Scientist: The starting design is an antibody Fv against a Cyanovirin-N domain-containing protein from Hypocreomycetidae.

Target: MHFTSITAVVLATLATGTQAWQVTAYNNVGNCKANRQSTYRIISGAGNNEACINFSGGNANTKCTEYLNGGTSNRGCNGGFDVRSMIQEAGNCIVYDSPNCGGRYQDSNGPTNRACASLERYKWGNIKSFKCRGCKNRTPYYEV

Starting design: VH: EVQLVESGGGLVQPGGSLRLSCAASGFTIEDSSIHWVRQAPGKGLEWVGLIWPSVGGPIYDPKFQDRATISADNSKNTAYLQMNSLRAEDTAVYYCARDLVHFLAYWGQGTLVTVSS VL: DIQMTQSPSSLSASVGDRVTITCRASRDIDDWLNWYQQKPGKAPKVLIYYADDLEEGVPSRFSGSGSGTDYTLTISSLQPEDFATYYCLQDYDTRLTFGQGTKVEIK

Numbering is sequential along each chain. Binder positions carry HC (heavy chain) or LC (light chain), and unlabelled residues are the target's. How does the design sit?

Colleague: All structures and binding effects here are computed, not measured. In CDR-H3, HC Val101 rests against Tyr26, Ala34 and Tyr40, while HC His102 lies against Ile87 and hydrogen-bonds to Tyr26 and Arg114. HC Glu30 and HC Asp31 form salt bridges with Lys63, HC Asp99 with Arg114, and LC Glu55 with Arg36. CDR-H2 covers Gln22 and Glu89.

Scientist: Good or bad for binding: LC D31Y+D93N?

Colleague: Bad, by prediction. LC Asp31 in CDR-L1 only grazes Lys33, and LC Asp93 in CDR-L3 only grazes Asn113, yet the variant has no reliable placement. Losing negative charge against a basic surface may matter, but such faint contacts explain little.

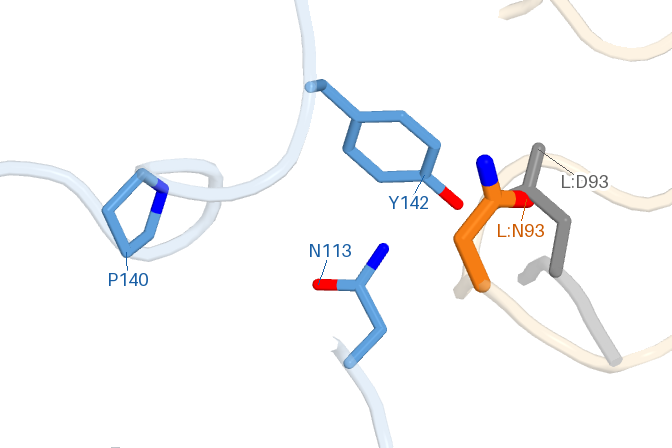
LC D93N near Asn113, Pro140 and Tyr142, with the old side chain gray, the new one orange and target residues blue. Throughout, dashed lines are the polar contacts of just the one model drawn; the discussion ignores those that don't recur across predictions.

Scientist: Would swapping the incumbent, still the starting design, for the HC D31F variant improve our hit?

Colleague: No, a predicted setback. Besides its salt bridge to Lys63, HC Asp31 in CDR-H1 hydrogen-bonds to Thr65 and Tyr67. Phenylalanine can make none of those bonds and may be too bulky here. The model cannot place this variant with confidence.

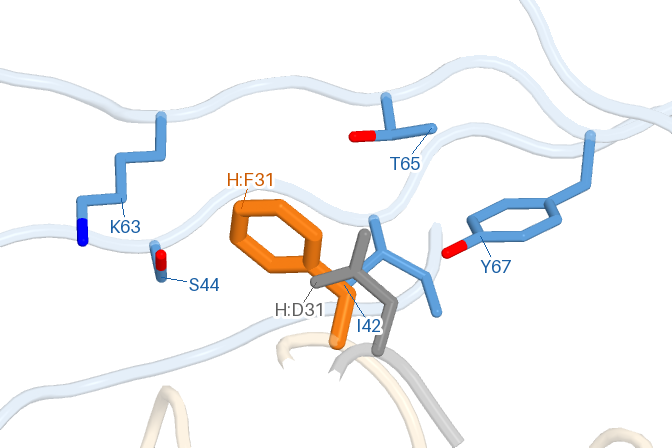
HC D31F with Ile42, Lys63, Thr65 and Tyr67.

Scientist: Does HC V55I hurt or help binding?

Colleague: Neither, as modelled. HC Val55 in CDR-H2 leans on Gln22. The slightly longer isoleucine keeps that contact and reaches Tyr141, with no evident benefit, so the starting design stays.

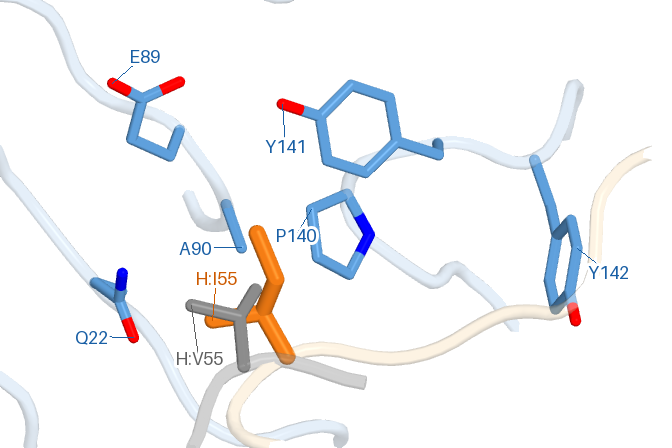
HC V55I with Gln22, Glu89 and Tyr141.

Scientist: Say whether HC D31S raises binding.

Colleague: It does in the prediction, and becomes the incumbent. HC Ser31 gives up the aspartate's polar bonds, stays against Tyr67 and gains a backbone hydrogen bond to Tyr40. The pose shifts: HC Arg98 switches its hydrogen bond from the backbone of Gly71 to that of Gly70, and HC Leu100 meets Arg36. A small side chain may let the loop settle better, outweighing the lost salt bridge.

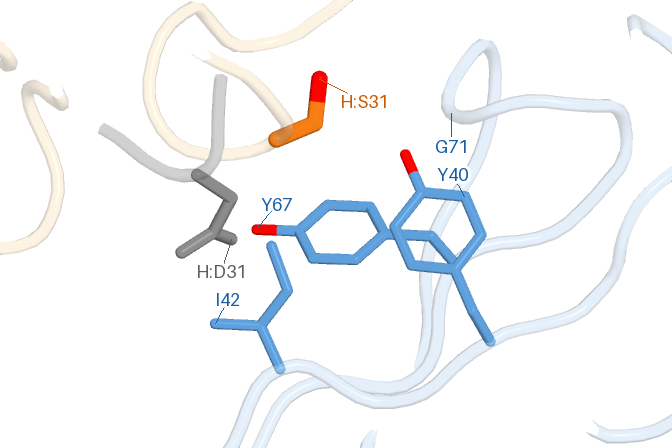
HC D31S with Tyr40, Tyr67 and Gly71, the old binder overlaid on the new pose.

Scientist: Is HC H102Y good or bad for binding?

Colleague: Very bad, the model says. HC His102 fits against Ile87 and Arg114, hydrogen-bonding to the latter. With tyrosine no dependable pose emerges, perhaps because the longer ring crowds this spot.

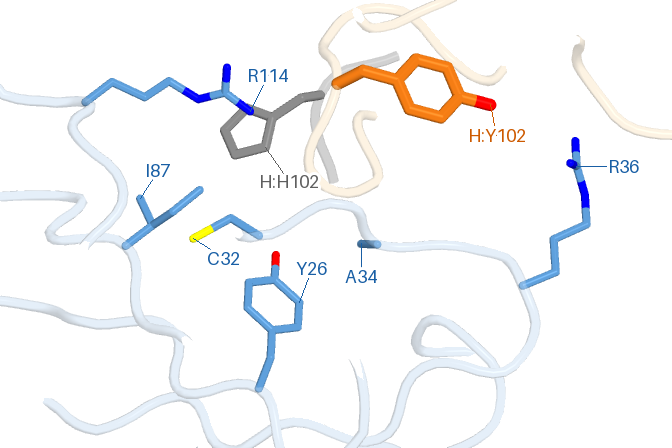
HC H102Y with Tyr26, Ile87 and Arg114.

Scientist: Would adding HC V55I to the current incumbent improve our hit?

Colleague: Yes, a predicted improvement, and it carries forward. Valine touches just Gln22, whereas isoleucine now adds Ala20 instead of Tyr141. The shift accompanying HC D31S may give the extra methyl group a more useful partner, so a neutral mutation can pay off in another background.

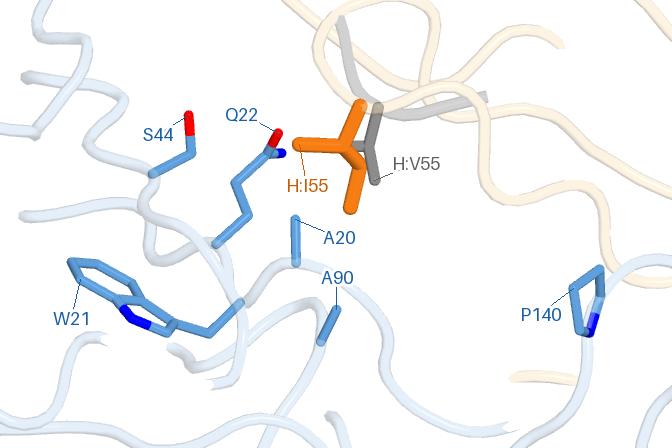
HC V55I with Ala20, Trp21 and Gln22.

Scientist: Does HC W52F+V101R hurt or help?

Colleague: It is expected to hurt. In CDR-H2, HC Phe52 keeps the tryptophan's contact with Glu89 but loses Gln22. HC Arg101 leaves the valine's aromatic partners, Tyr26 and Tyr40, and lands close to Arg36, where like charges repel. HC Arg98 also loses its bond to Gly70. Either mutation could be responsible.

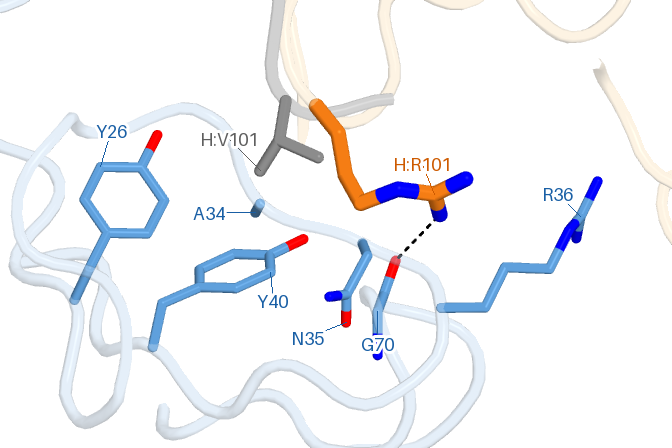
HC V101R with Tyr26, Ala34, Arg36 and Tyr40.

Scientist: Does HC S54G+L100Y raise binding?

Colleague: It doesn't; predicted binding drops sharply. HC Ser54 hydrogen-bonds to Gln22, and HC Leu100 nestles against Arg36 and Gly70. The variant's placement is uncertain. Glycine could loosen CDR-H2, or tyrosine could overfill the leucine's space.

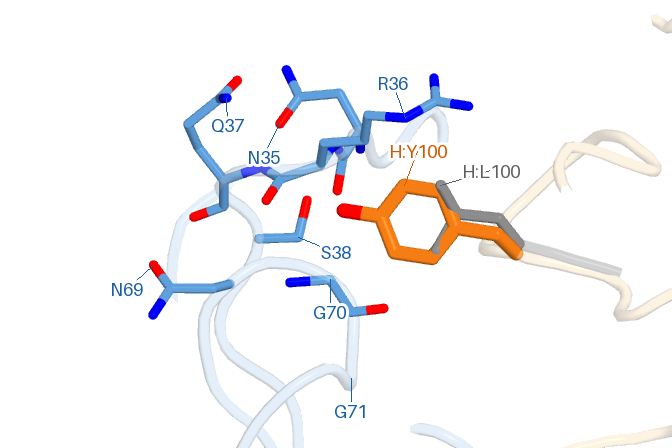
HC L100Y with Asn35, Arg36 and Gly70, the variant overlaid on the earlier pose.

Scientist: Good or bad for binding: HC S31W+R98T?

Colleague: Very bad, as computed, with no trustworthy pose. Tryptophan adds bulk where HC Ser31 meets Tyr40 and Tyr67, and threonine is probably too short to copy the bond from HC Arg98 to Gly70. Their effects cannot be separated.

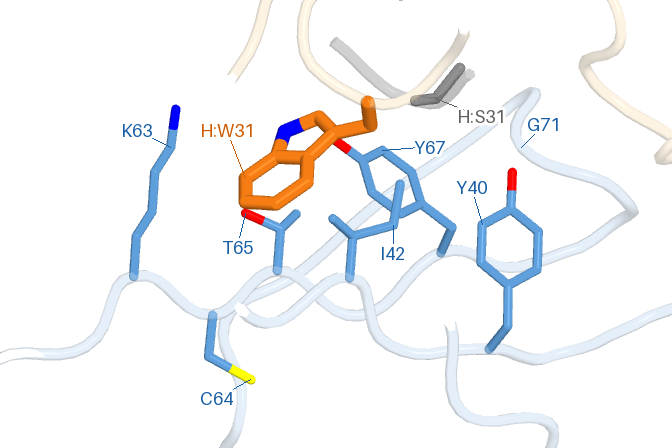
HC S31W with Tyr40, Lys63 and Tyr67, the variant overlaid on the earlier pose.

Scientist: Would the HC H102L + LC D91E variant improve on the incumbent?

Colleague: Yes, it is a modelled improvement and takes over. HC Leu102 keeps Ile87, a natural hydrophobic partner, but drops the histidine's hydrogen bonds to Tyr26 and Arg114. In CDR-L3, the salt bridge from LC Asp91 to Arg114 fades to a glancing touch from glutamate, and contacts with Thr112 disappear. These are mostly losses, so the contacts leave the gain unexplained.

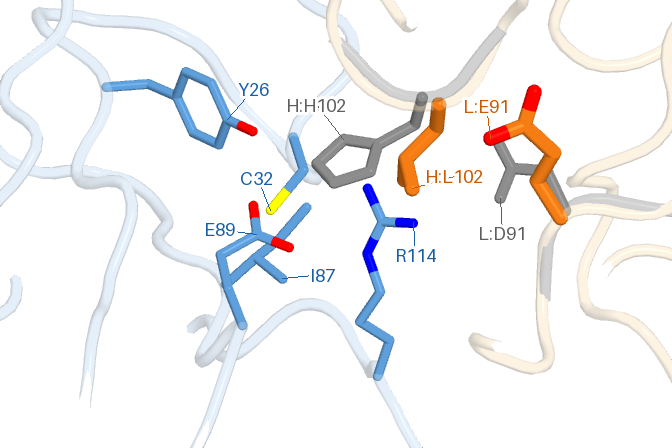
HC H102L + LC D91E with Tyr26, Ile87 and Arg114.

Scientist: Say whether HC G57A hurts or helps.

Colleague: It helps in the model and is kept. Neither glycine nor alanine at this CDR-H2 position touches the target consistently, but HC Trp52 regains contact with Gln22. Alanine restricts the backbone more than glycine, so it may act by steadying the loop.

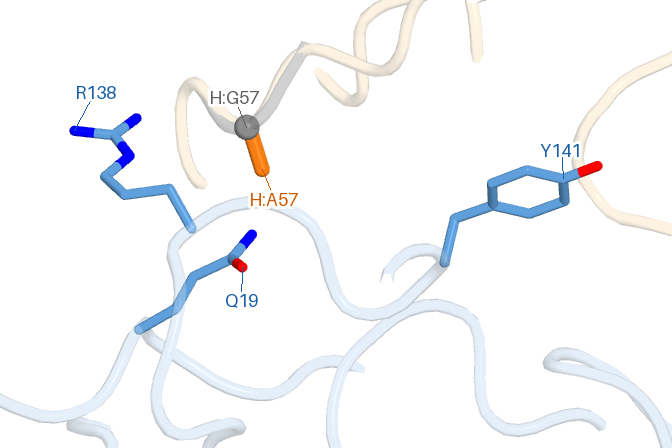
HC G57A with Gln19, Arg138 and Tyr141.

Scientist: Does HC V101R + LC E91S raise binding?

Colleague: It does, by prediction, giving a new incumbent. HC Val101 touches Tyr26 and Ala34. In a shifted pose, HC Arg101 lies along Tyr26, Cys32 and Ile87, forms a salt bridge with Glu89 and hydrogen-bonds to Asn113. LC Ser91 trades the glutamate's faint Arg114 contact for a backbone hydrogen bond to Asn113.

In exchange, HC Asp99 loses its salt bridge to Arg114, HC Leu102 leaves Ile87, and LC Arg27 comes near the like-charged Arg114. Still, HC Arg101 now finds an opposite charge, where earlier it met Arg36. That plausibly helps, though neither mutation is tested alone.

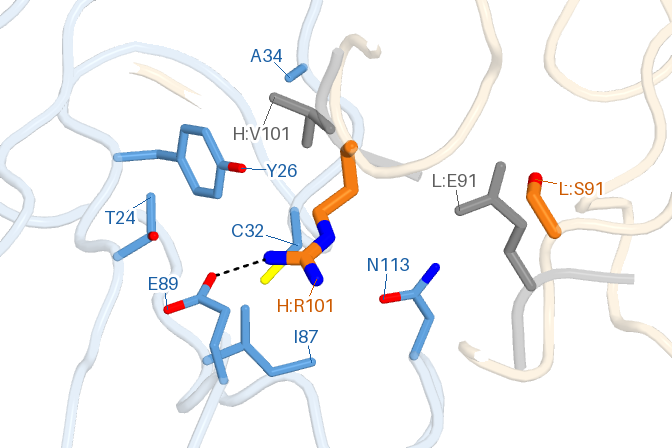
HC V101R + LC E91S with Tyr26, Ile87, Glu89 and Asn113.

Scientist: Is HC S31P good or bad for binding?

Colleague: Very bad, on the prediction. HC Pro31 touches Thr65 and Tyr67, and the backbone hydrogen bond moves from Tyr40 to Tyr67. The pose shifts, separating HC Arg98 from Gly70, HC Leu100 from Arg36 and HC Arg101 from Cys32. Proline's rigid ring may reshape CDR-H1 enough to displace CDR-H3.

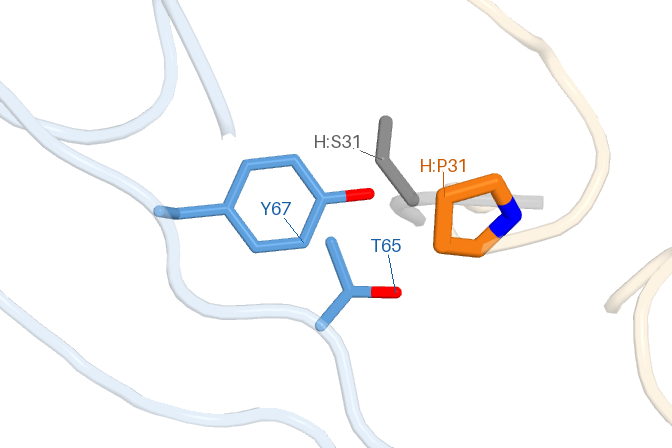
HC S31P with Thr65 and Tyr67, the old binder overlaid on the new pose.

Scientist: Would swapping the incumbent for HC W52F + LC S91D improve our hit?

Colleague: No, a large predicted setback. HC Phe52 still touches Glu89, but LC Asp91 makes its backbone hydrogen bond to Arg114 instead of Asn113. As the pose moves, LC Trp32 loses Asn113 and HC Arg101 loses Cys32. Restoring the HC Asp99 salt bridge to Arg114 evidently doesn't compensate. Both variants containing HC W52F fare worse, but neither isolates it.

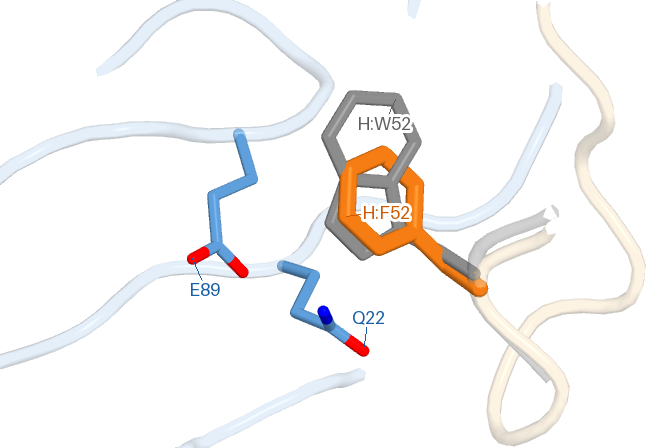
HC W52F with Gln22 and Glu89, the old binder overlaid on the new pose.

Scientist: Which design is best overall?

Colleague: The one carrying HC D31S+V55I+G57A+V101R+H102L and LC D91S. It has a confidently modelled interface and is predicted to bind far better than the start.

Final design: VH: EVQLVESGGGLVQPGGSLRLSCAASGFTIESSSIHWVRQAPGKGLEWVGLIWPSIGAPIYDPKFQDRATISADNSKNTAYLQMNSLRAEDTAVYYCARDLRLFLAYWGQGTLVTVSS VL: DIQMTQSPSSLSASVGDRVTITCRASRDIDDWLNWYQQKPGKAPKVLIYYADDLEEGVPSRFSGSGSGTDYTLTISSLQPEDFATYYCLQSYDTRLTFGQGTKVEIK

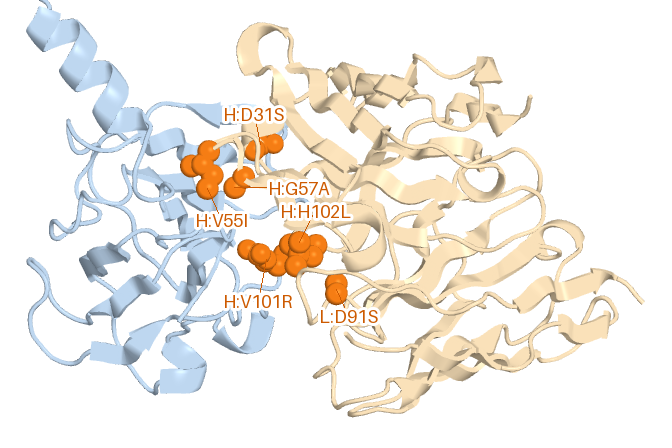
The whole final complex, with the target pale blue, the binder pale orange and side chains that differ from the start as orange spheres.

Scientist: What does this target want from a binder?

Colleague: The predictions favor a small serine at HC 31 beside Tyr40 and Tyr67, isoleucine at HC 55 against Ala20 and Gln22, and alanine at HC 57. In combination, they favor leucine at HC 102, serine at LC 91 by Asn113, and arginine at HC 101 when it can reach Glu89.

The best design also retains HC Trp52 against Glu89, HC Arg98 and HC Leu100 at Gly70, and the acidic HC Glu30 and LC Glu55 opposite Lys63 and Arg36. The predictions discourage bulky aromatics or proline at HC 31, tyrosine at HC 102 and, more tentatively, phenylalanine at HC 52 or a positive charge close to Arg36. Overall, fit appears to matter more than preserving every salt bridge.